A minibinder against G-patch domain containing 11

The binder covers a surface of G-patch domain containing 11, from Theria, made of one face of a helix, a loop bearing aromatic residues and cysteines, and the acidic end of the chain. This surface offers both nonpolar side chains and backbone groups available for hydrogen bonding. All structures and binding effects described here are computed, and none is measured.

Target sequence: MSRKGGLGHEALLKRKAEEKLESYRRKVHVKNQAEEKAAEQFRMRLKNKQDEMKLEGDLRRSQRACQQLDSQKNIQVPREAWYWLRPEEETEEEEEDEKEEDEDEYKSEDLSVLEKLQILTSYLREQHLYCIWCGTAYEDKEDLSSNCPGPTSADHD

Starting binder, 63 residues: QSASSAGLSPEEQLRRAILRAAHRQARRYFRRQRLNPLTEEGVRLYRKRFPYYFREARRALLQ

This is the structural model for those sequences.
Amino acid sequence: MSRKGGLGHEALLKRKAEEKLESYRRKVHVKNQAEEKAAEQFRMRLKNKQDEMKLEGDLRRSQRACQQLDSQKNIQVPREAWYWLRPEEETEEEEEDEKEEDEDEYKSEDLSVLEKLQILTSYLREQHLYCIWCGTAYEDKEDLSSNCPGPTSADHD
Amino acid sequence: QSASSAGLSPEEQLRRAILRAAHRQARRYFRRQRLNPLTEEGVRLYRKRFPYYFREARRALLQ
């Protein structure tokens, strides 16, 4: 029962001040956590966009190489239409503001960018002994196996 | 096939690292010289120069 005497008035003020400090410290803690979470979310979005752009670039480079290498062997028709780079995709990076309506019109195989890249990588290695990440063709399968770090982008980091 | 550092001996990991570094140097050379690595001549030049890049990369990684 002893907590409210006249001298307890100063103790009450102290407790109120401590409560304000504790409340402020909680607010700062919550704000710091929210800021840290927001920064992490931003880094994740940036990384995801960079990863997507990298995959799309790798696919475009694979398609361009495929068309050139097929042509060198007098292959006049791609195995699938998407094996070769279409003219509009070749300039897509420079005309990004032009068309957004064509991105979902052809989904003949329902393949993701990654799935297309994997299929085309295998085709280029098997038919042309070529690796886009090494940036060269090899003389035979043993040359490829011995001197290429592997069949993926990660193998070349 | 994949990142593969998890199943490989230290010697194979080193060899792959040397290969990666050597190819980076070769690609840089071709880019700076505006050489097409997809032509028959480009492939032959790449193969001719690659042992040099391999040795340089190995020396740098073993320091």

The binder meets the target through its second helix, its third helix and the loop between them. Each trial mutates the running best, initially the starting design, and is compared with it.

Trial 1 changes arginine 27 to methionine and leucine 38 to alanine. Arg27, in the second helix, lies against target Trp133 and Cys134 and hydrogen-bonds to the Trp133 backbone. Leu38, in the loop, rests on target Ala65, Gln68, Leu69 and Tyr130, its backbone bonding to Gln72. Predicted binding is reduced, and no reliable complex emerges. Methionine cannot make arginine's hydrogen bond and alanine covers little surface, so either loss could be responsible.

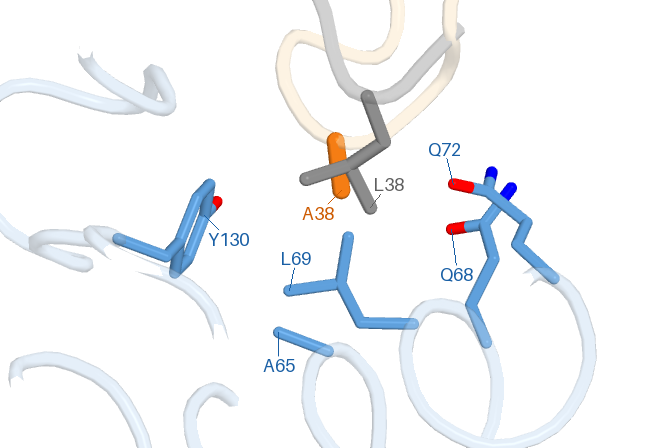
Leucine 38 to alanine near target Ala65, Gln68, Leu69, Gln72 and Tyr130, with the old side chain gray, the new one orange and target residues blue. Each close-up shows one of several predicted models, with close polar atoms joined by dashes; some don't hold up in repeat predictions, and the text doesn't count them.

Trial 2 combines alanine 3 to phenylalanine with leucine 19 to isoleucine. Ala3, in the first helix, has no lasting contact, while Leu19, in the second, touches target Asn147. Predicted binding is essentially unchanged, and neither mutation is kept. Phe3 stays free of the target, and Ile19 reaches Pro149 as well as Asn147. Elsewhere, binder Arg20, His23 and Val43 slip off Asp155, Pro149 and Ala137, respectively, which may offset the added contact.

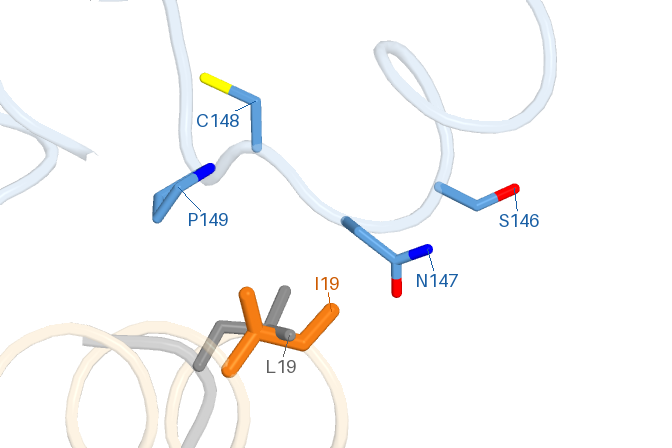
Leucine 19 to isoleucine beside target Asn147 and Pro149.

Trial 3 takes the same noncontacting position from alanine 3 to glycine. The variant ranks about the same and is set aside. Gly3 finds no partner either, although binder His23 loses touch with target Pro149. Position 3 seems tolerant because it lies outside the interface.

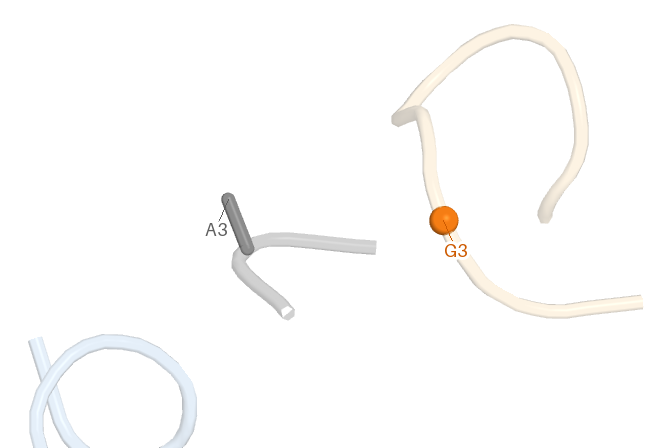
Alanine 3 to glycine, with no target residue near enough to draw.

Trial 4 changes leucine 19 to histidine and arginine 20 to tyrosine. Next to Leu19 and its contact with target Asn147, Arg20 stretches across Pro149, Asp155, His156 and Asp157, hydrogen-bonding to the Asp157 backbone. The result is a poorer predicted binder whose placement is uncertain. Removing a positive charge from beside the target's acidic end is a plausible cause, though His19 may contribute.

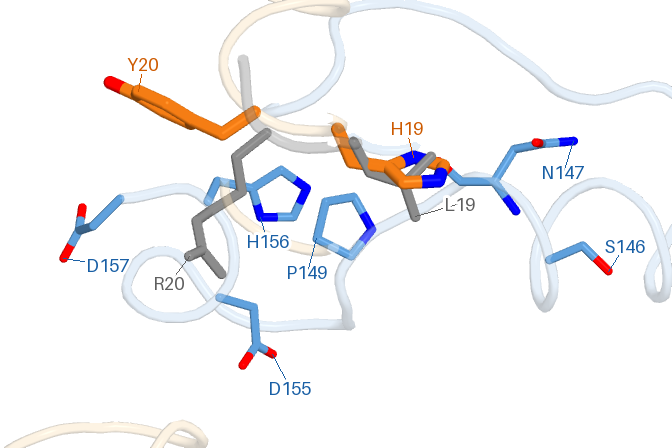
Leucine 19 to histidine and arginine 20 to tyrosine near target Asn147, Pro149 and Asp155 to Asp157.

Trial 5 makes two mutations in the third helix, valine 43 to alanine and tyrosine 52 to phenylalanine. Val43 sits against target Ala137, whereas Tyr52 has no regular partner on the target. By the model, this variant is less likely to bind, and it has no dependable docked position. Alanine may be too short to meet Ala137, or the missing hydroxyl at position 52 may affect the binder's own fold.

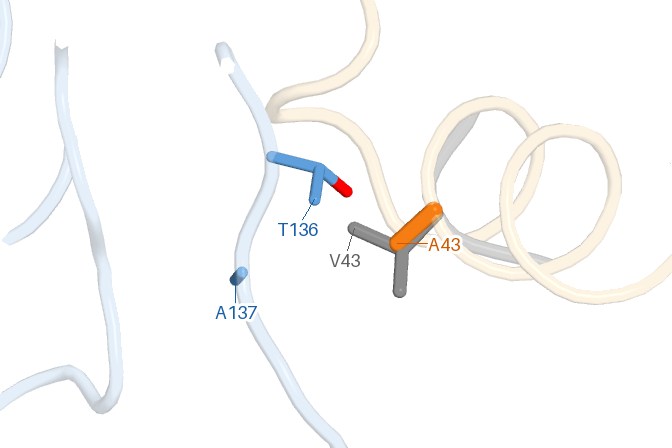
Valine 43 to alanine, overlaid on the earlier complex beside target Thr136 and Ala137.

Trial 6 pairs arginine 27 to tyrosine with arginine 47 to methionine. Arg27 bonds to the backbone of target Trp133, and Arg47, in the third helix, bonds to that of Ala137 while leaning on Tyr138. The design ranks worse, with no trustworthy arrangement of the two chains. Both mutations remove a charged hydrogen-bond donor from beside the target loop, a likely cost that cannot be divided between them. The starting design remains the running best.

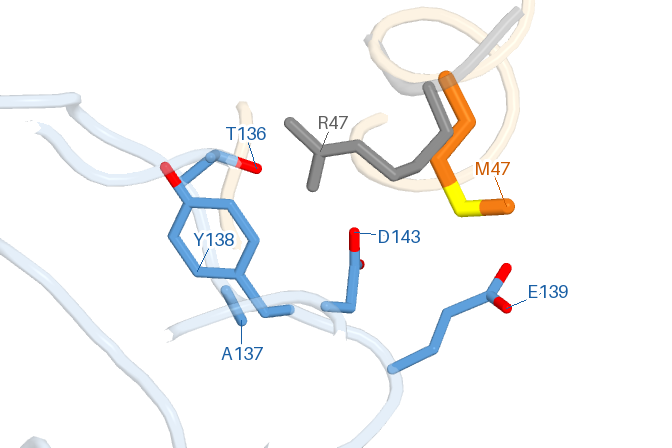
Arginine 47 to methionine, overlaid on the earlier complex near target Ala137, Tyr138 and Glu139.

Trial 7 introduces proline 37 to histidine and tyrosine 46 to arginine. Pro37, in the loop, touches target Gly135. Tyr46, in the third helix, lies on Thr136 and hydrogen-bonds to the Cys134 backbone. Predicted binding is greatly improved, and the variant becomes the running best. His37 keeps the Gly135 contact and also meets Tyr130, both packing and hydrogen-bonding with it, while Arg46 retains only Thr136. The polar ring of histidine, well suited to a tyrosine partner, is the likelier source of the gain, but it is not tested alone.

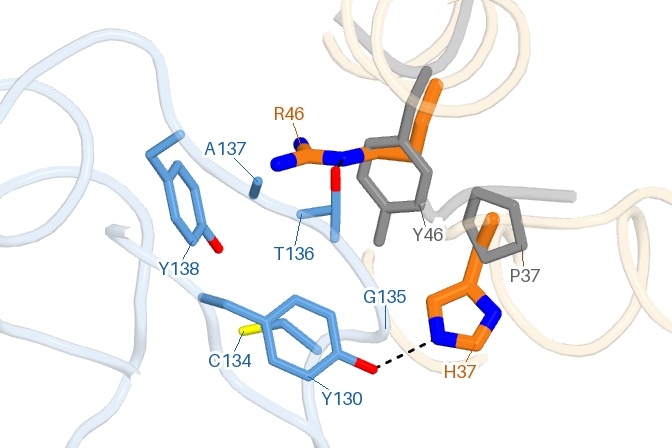
Proline 37 to histidine and tyrosine 46 to arginine near target Tyr130, Cys134, Gly135 and Thr136.

Trial 8 changes serine 2 to phenylalanine and arginine 46 to valine. Ser2, in the first helix, only grazes target Ala154 and Asp155, and Arg46 rests on Thr136. This is a poorer predicted binder, so both mutations are dropped. Phe2 makes no lasting contact, and Val46 hardly reaches Thr136. Elsewhere, binder Arg16 gains a salt bridge to Asp155, His23 meets Tyr138 and Arg27 bonds to the Cys134 backbone, but Arg20 and His23 leave Pro149. Valine may be too short here, though Phe2 could share the blame.

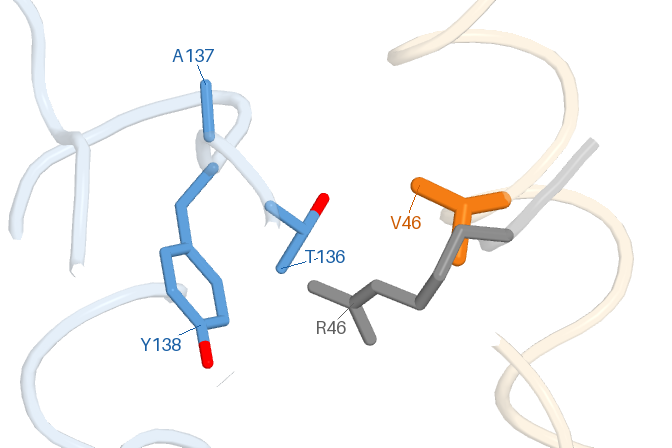
Arginine 46 to valine beside target Thr136, Ala137 and Tyr138.

Trial 9 combines alanine 26 to methionine, at a second-helix position with no stable target contact, and arginine 46 to tyrosine, facing target Thr136. The design ranks better, and both mutations are carried forward. Tyr46 packs against Thr136 and recovers its hydrogen bond to the Cys134 backbone, while Met26 stays clear of the target. The restored bond could explain the gain, although methionine might help within the binder. Since Arg46 proves dispensable, the case for His37 grows stronger.

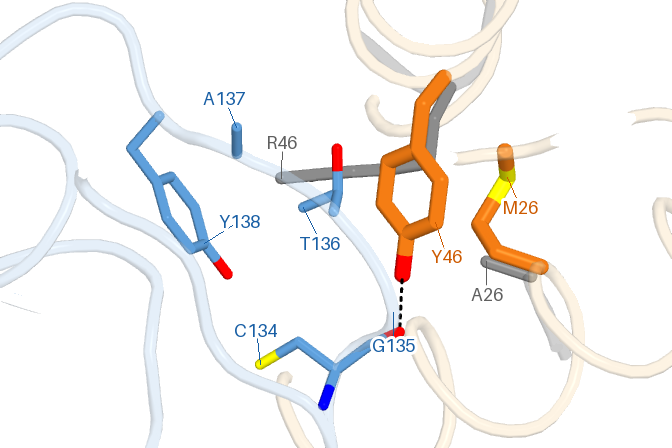
Arginine 46 to tyrosine and alanine 26 to methionine, with target Cys134, Gly135 and Thr136.

Trial 10 changes arginine 15 to glutamate and arginine 20 to tryptophan. Arg15, in the second helix, hydrogen-bonds to target Asn147 and the Ser146 backbone, and Arg20 spans Pro149 and Asp155 to Asp157. Predicted binding is sharply reduced, and the model cannot place the binder with confidence. Glutamate cannot donate those hydrogen bonds, and together the mutations make the binder less positive beside an acidic surface, which probably disfavors association.

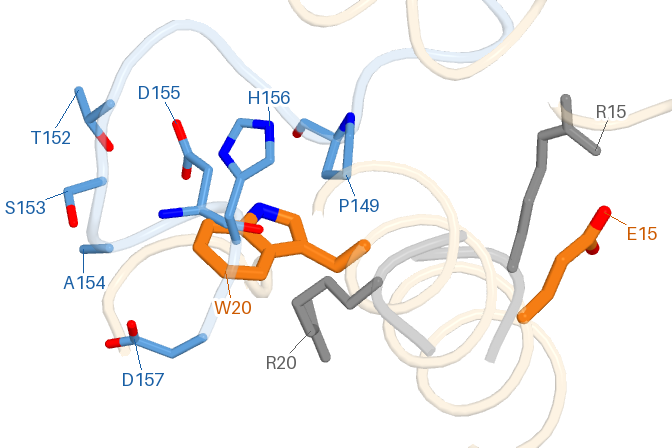
Arginine 20 to tryptophan and arginine 15 to glutamate, overlaid on the earlier complex near target Pro149 and Asp155 to Asp157.

Trial 11 pairs arginine 20 to tryptophan with leucine 38 to tyrosine. Arg20 holds the end of the target chain, and Leu38 lies between the target helix and Tyr130. The model finds the variant far less likely to bind and offers no convincing complex. Trp20 is shared with the previous trial and is therefore suspect, but tyrosine may also be too bulky for the leucine's site.

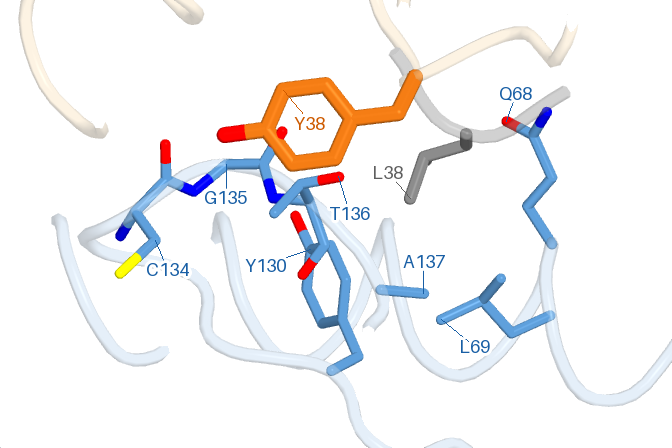
Leucine 38 to tyrosine, overlaid on the earlier complex near target Gln68, Leu69 and Tyr130.

Trial 12 changes only histidine 23 to isoleucine. His23, in the second helix, contacts target Cys134 and Pro149 and hydrogen-bonds to Tyr138 and the Asn147 backbone. The variant is a better predicted binder and takes over as the running best. Ile23 keeps Cys134 and Pro149 but makes neither hydrogen bond, and binder Tyr46 loses its bond to Cys134. Nonpolar packing apparently matters more here, perhaps because histidine's bonds do not repay the cost of removing water from its ring.

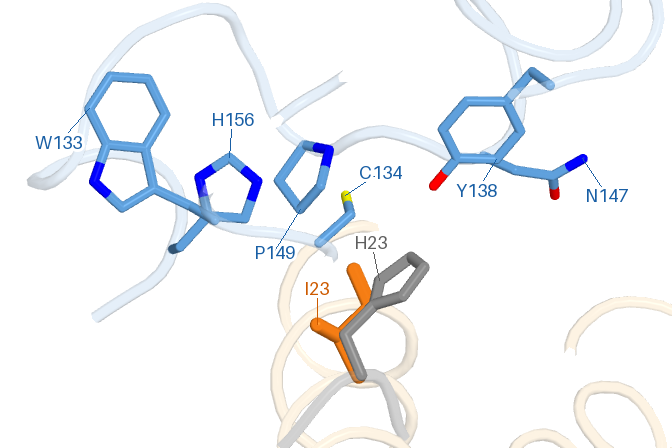
Histidine 23 to isoleucine among target Cys134, Tyr138, Asn147 and Pro149.

Trial 13 makes the mutations arginine 15 to isoleucine and leucine 19 to glutamate. Both original residues contact target Asn147, and Arg15 also bonds to the Ser146 backbone. The design ranks far worse, and its docking is unresolved. Isoleucine removes the hydrogen-bond donor while glutamate puts a negative charge into a packing position, and either might undo this part of the interface.

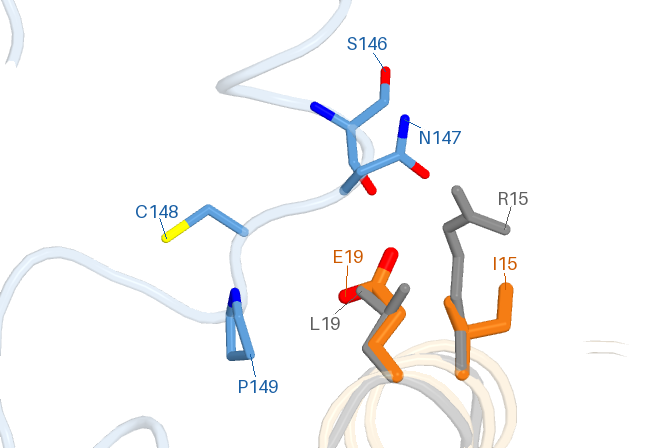
Arginine 15 to isoleucine and leucine 19 to glutamate, overlaid on the earlier complex beside target Ser146 and Asn147.

Trial 14 changes arginine 47 to tryptophan. In the running best, Arg47 lies against target Glu139. Predicted binding is greatly reduced, with no reliable binding geometry. This lone mutation shows that the position matters to the prediction. A flexible, positive side chain probably suits the acidic neighbor better than a neutral one, which also fits the Met47 variant.

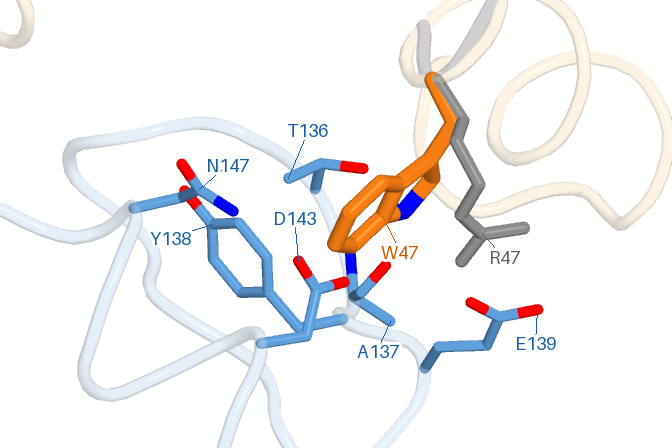
Arginine 47 to tryptophan, overlaid on the earlier complex near target Tyr138, Glu139 and Asp143.

Trial 15 combines isoleucine 23 to tyrosine with arginine 24 to tyrosine. Ile23 sits against target Cys134 and Pro149, while Arg24 just brushes His156 and Asp157. The result is a much poorer predicted binder that lacks a settled position. Tyrosine may overfill the space at position 23, and losing the charge of Arg24 near the acidic end may add to the cost.

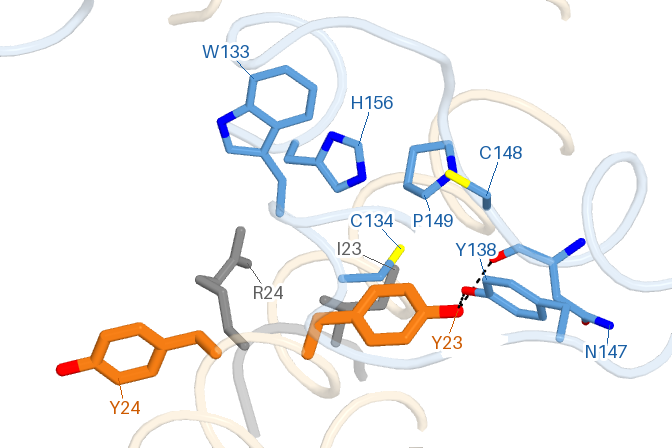
Isoleucine 23 to tyrosine and arginine 24 to tyrosine near target Cys134, Pro149 and His156.

Trial 16 changes tyrosine 46 to aspartate, replacing the ring that rests on target Thr136. By the model, the variant is much less likely to bind, and no credible complex is found. Tyrosine and arginine both reach Thr136, whereas valine scarcely does. Aspartate is probably too short as well, and it brings negative charge toward an acidic target.

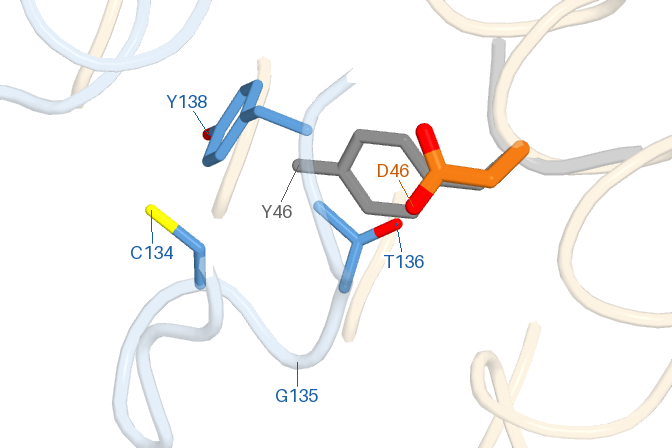
Tyrosine 46 to aspartate, overlaid on the earlier complex near target Cys134 and Thr136.

Trial 17 changes arginine 20 to glycine. Arg20 runs along target Pro149 and Asp155 to Asp157, now bonding to the backbones of both aspartates. The variant ranks far worse and cannot be placed reliably. Glycine removes the whole side chain and may also loosen the helix. Since designs with tyrosine or tryptophan here also rank worse, arginine's charge and hydrogen bonds seem more important than bulk.

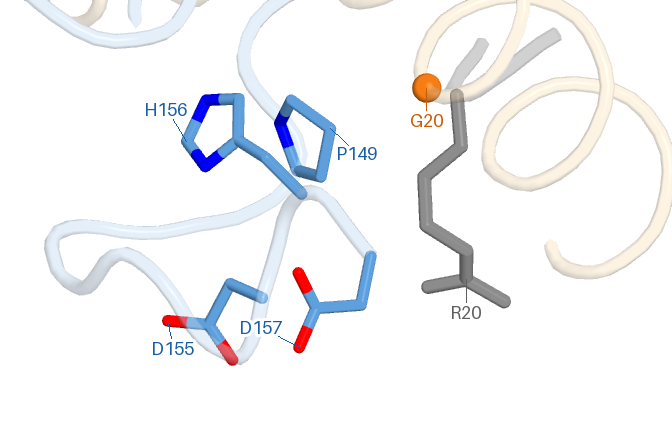
Arginine 20 to glycine, overlaid on the earlier complex near target Pro149 and Asp155 to Asp157.

The best design overall comes from trial 12. It differs from the start by histidine 23 to isoleucine, alanine 26 to methionine and proline 37 to histidine. It ranks far better than the starting design, and its interface is predicted with confidence.

Final binder: QSASSAGLSPEEQLRRAILRAAIRQMRRYFRRQRLNHLTEEGVRLYRKRFPYYFREARRALLQ

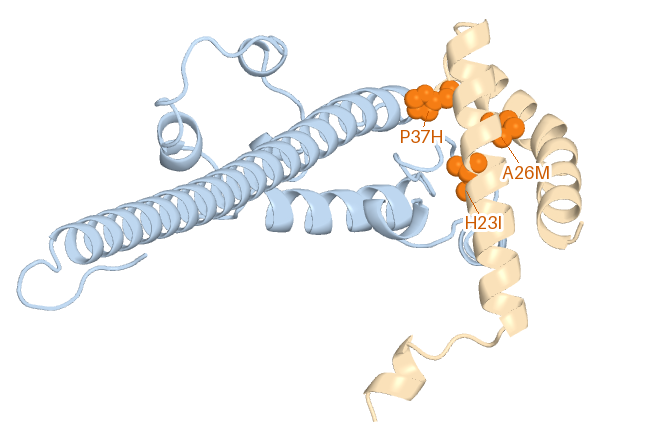
The whole final complex, with the target pale blue, the binder pale orange and the side chains that differ from the start as orange spheres.

The predictions favor a binder that combines well-fitted packing with arginines at the acidic parts of this target. Single mutations give the firmest evidence: Arg20 along Pro149 and Asp155 to Asp157, Arg47 beside Glu139, nonpolar Ile23 against Cys134 and Pro149, and a long side chain such as Tyr46 on Thr136.

Paired mutations lend less certain support to His37 at target Tyr130, Leu38 against the target helix, Val43 on Ala137, and leucine or isoleucine at position 19 on Asn147. They also favor Arg15 and Arg27 as hydrogen-bond donors to the Ser146 and Trp133 backbones. Position 3 appears free to vary, and the role of Met26 is unresolved. The predictions argue against replacing the interface arginines, adding acidic residues to the binding face, shortening the side chains that pack, or placing large aromatic rings at positions 20, 23, 38 and 47.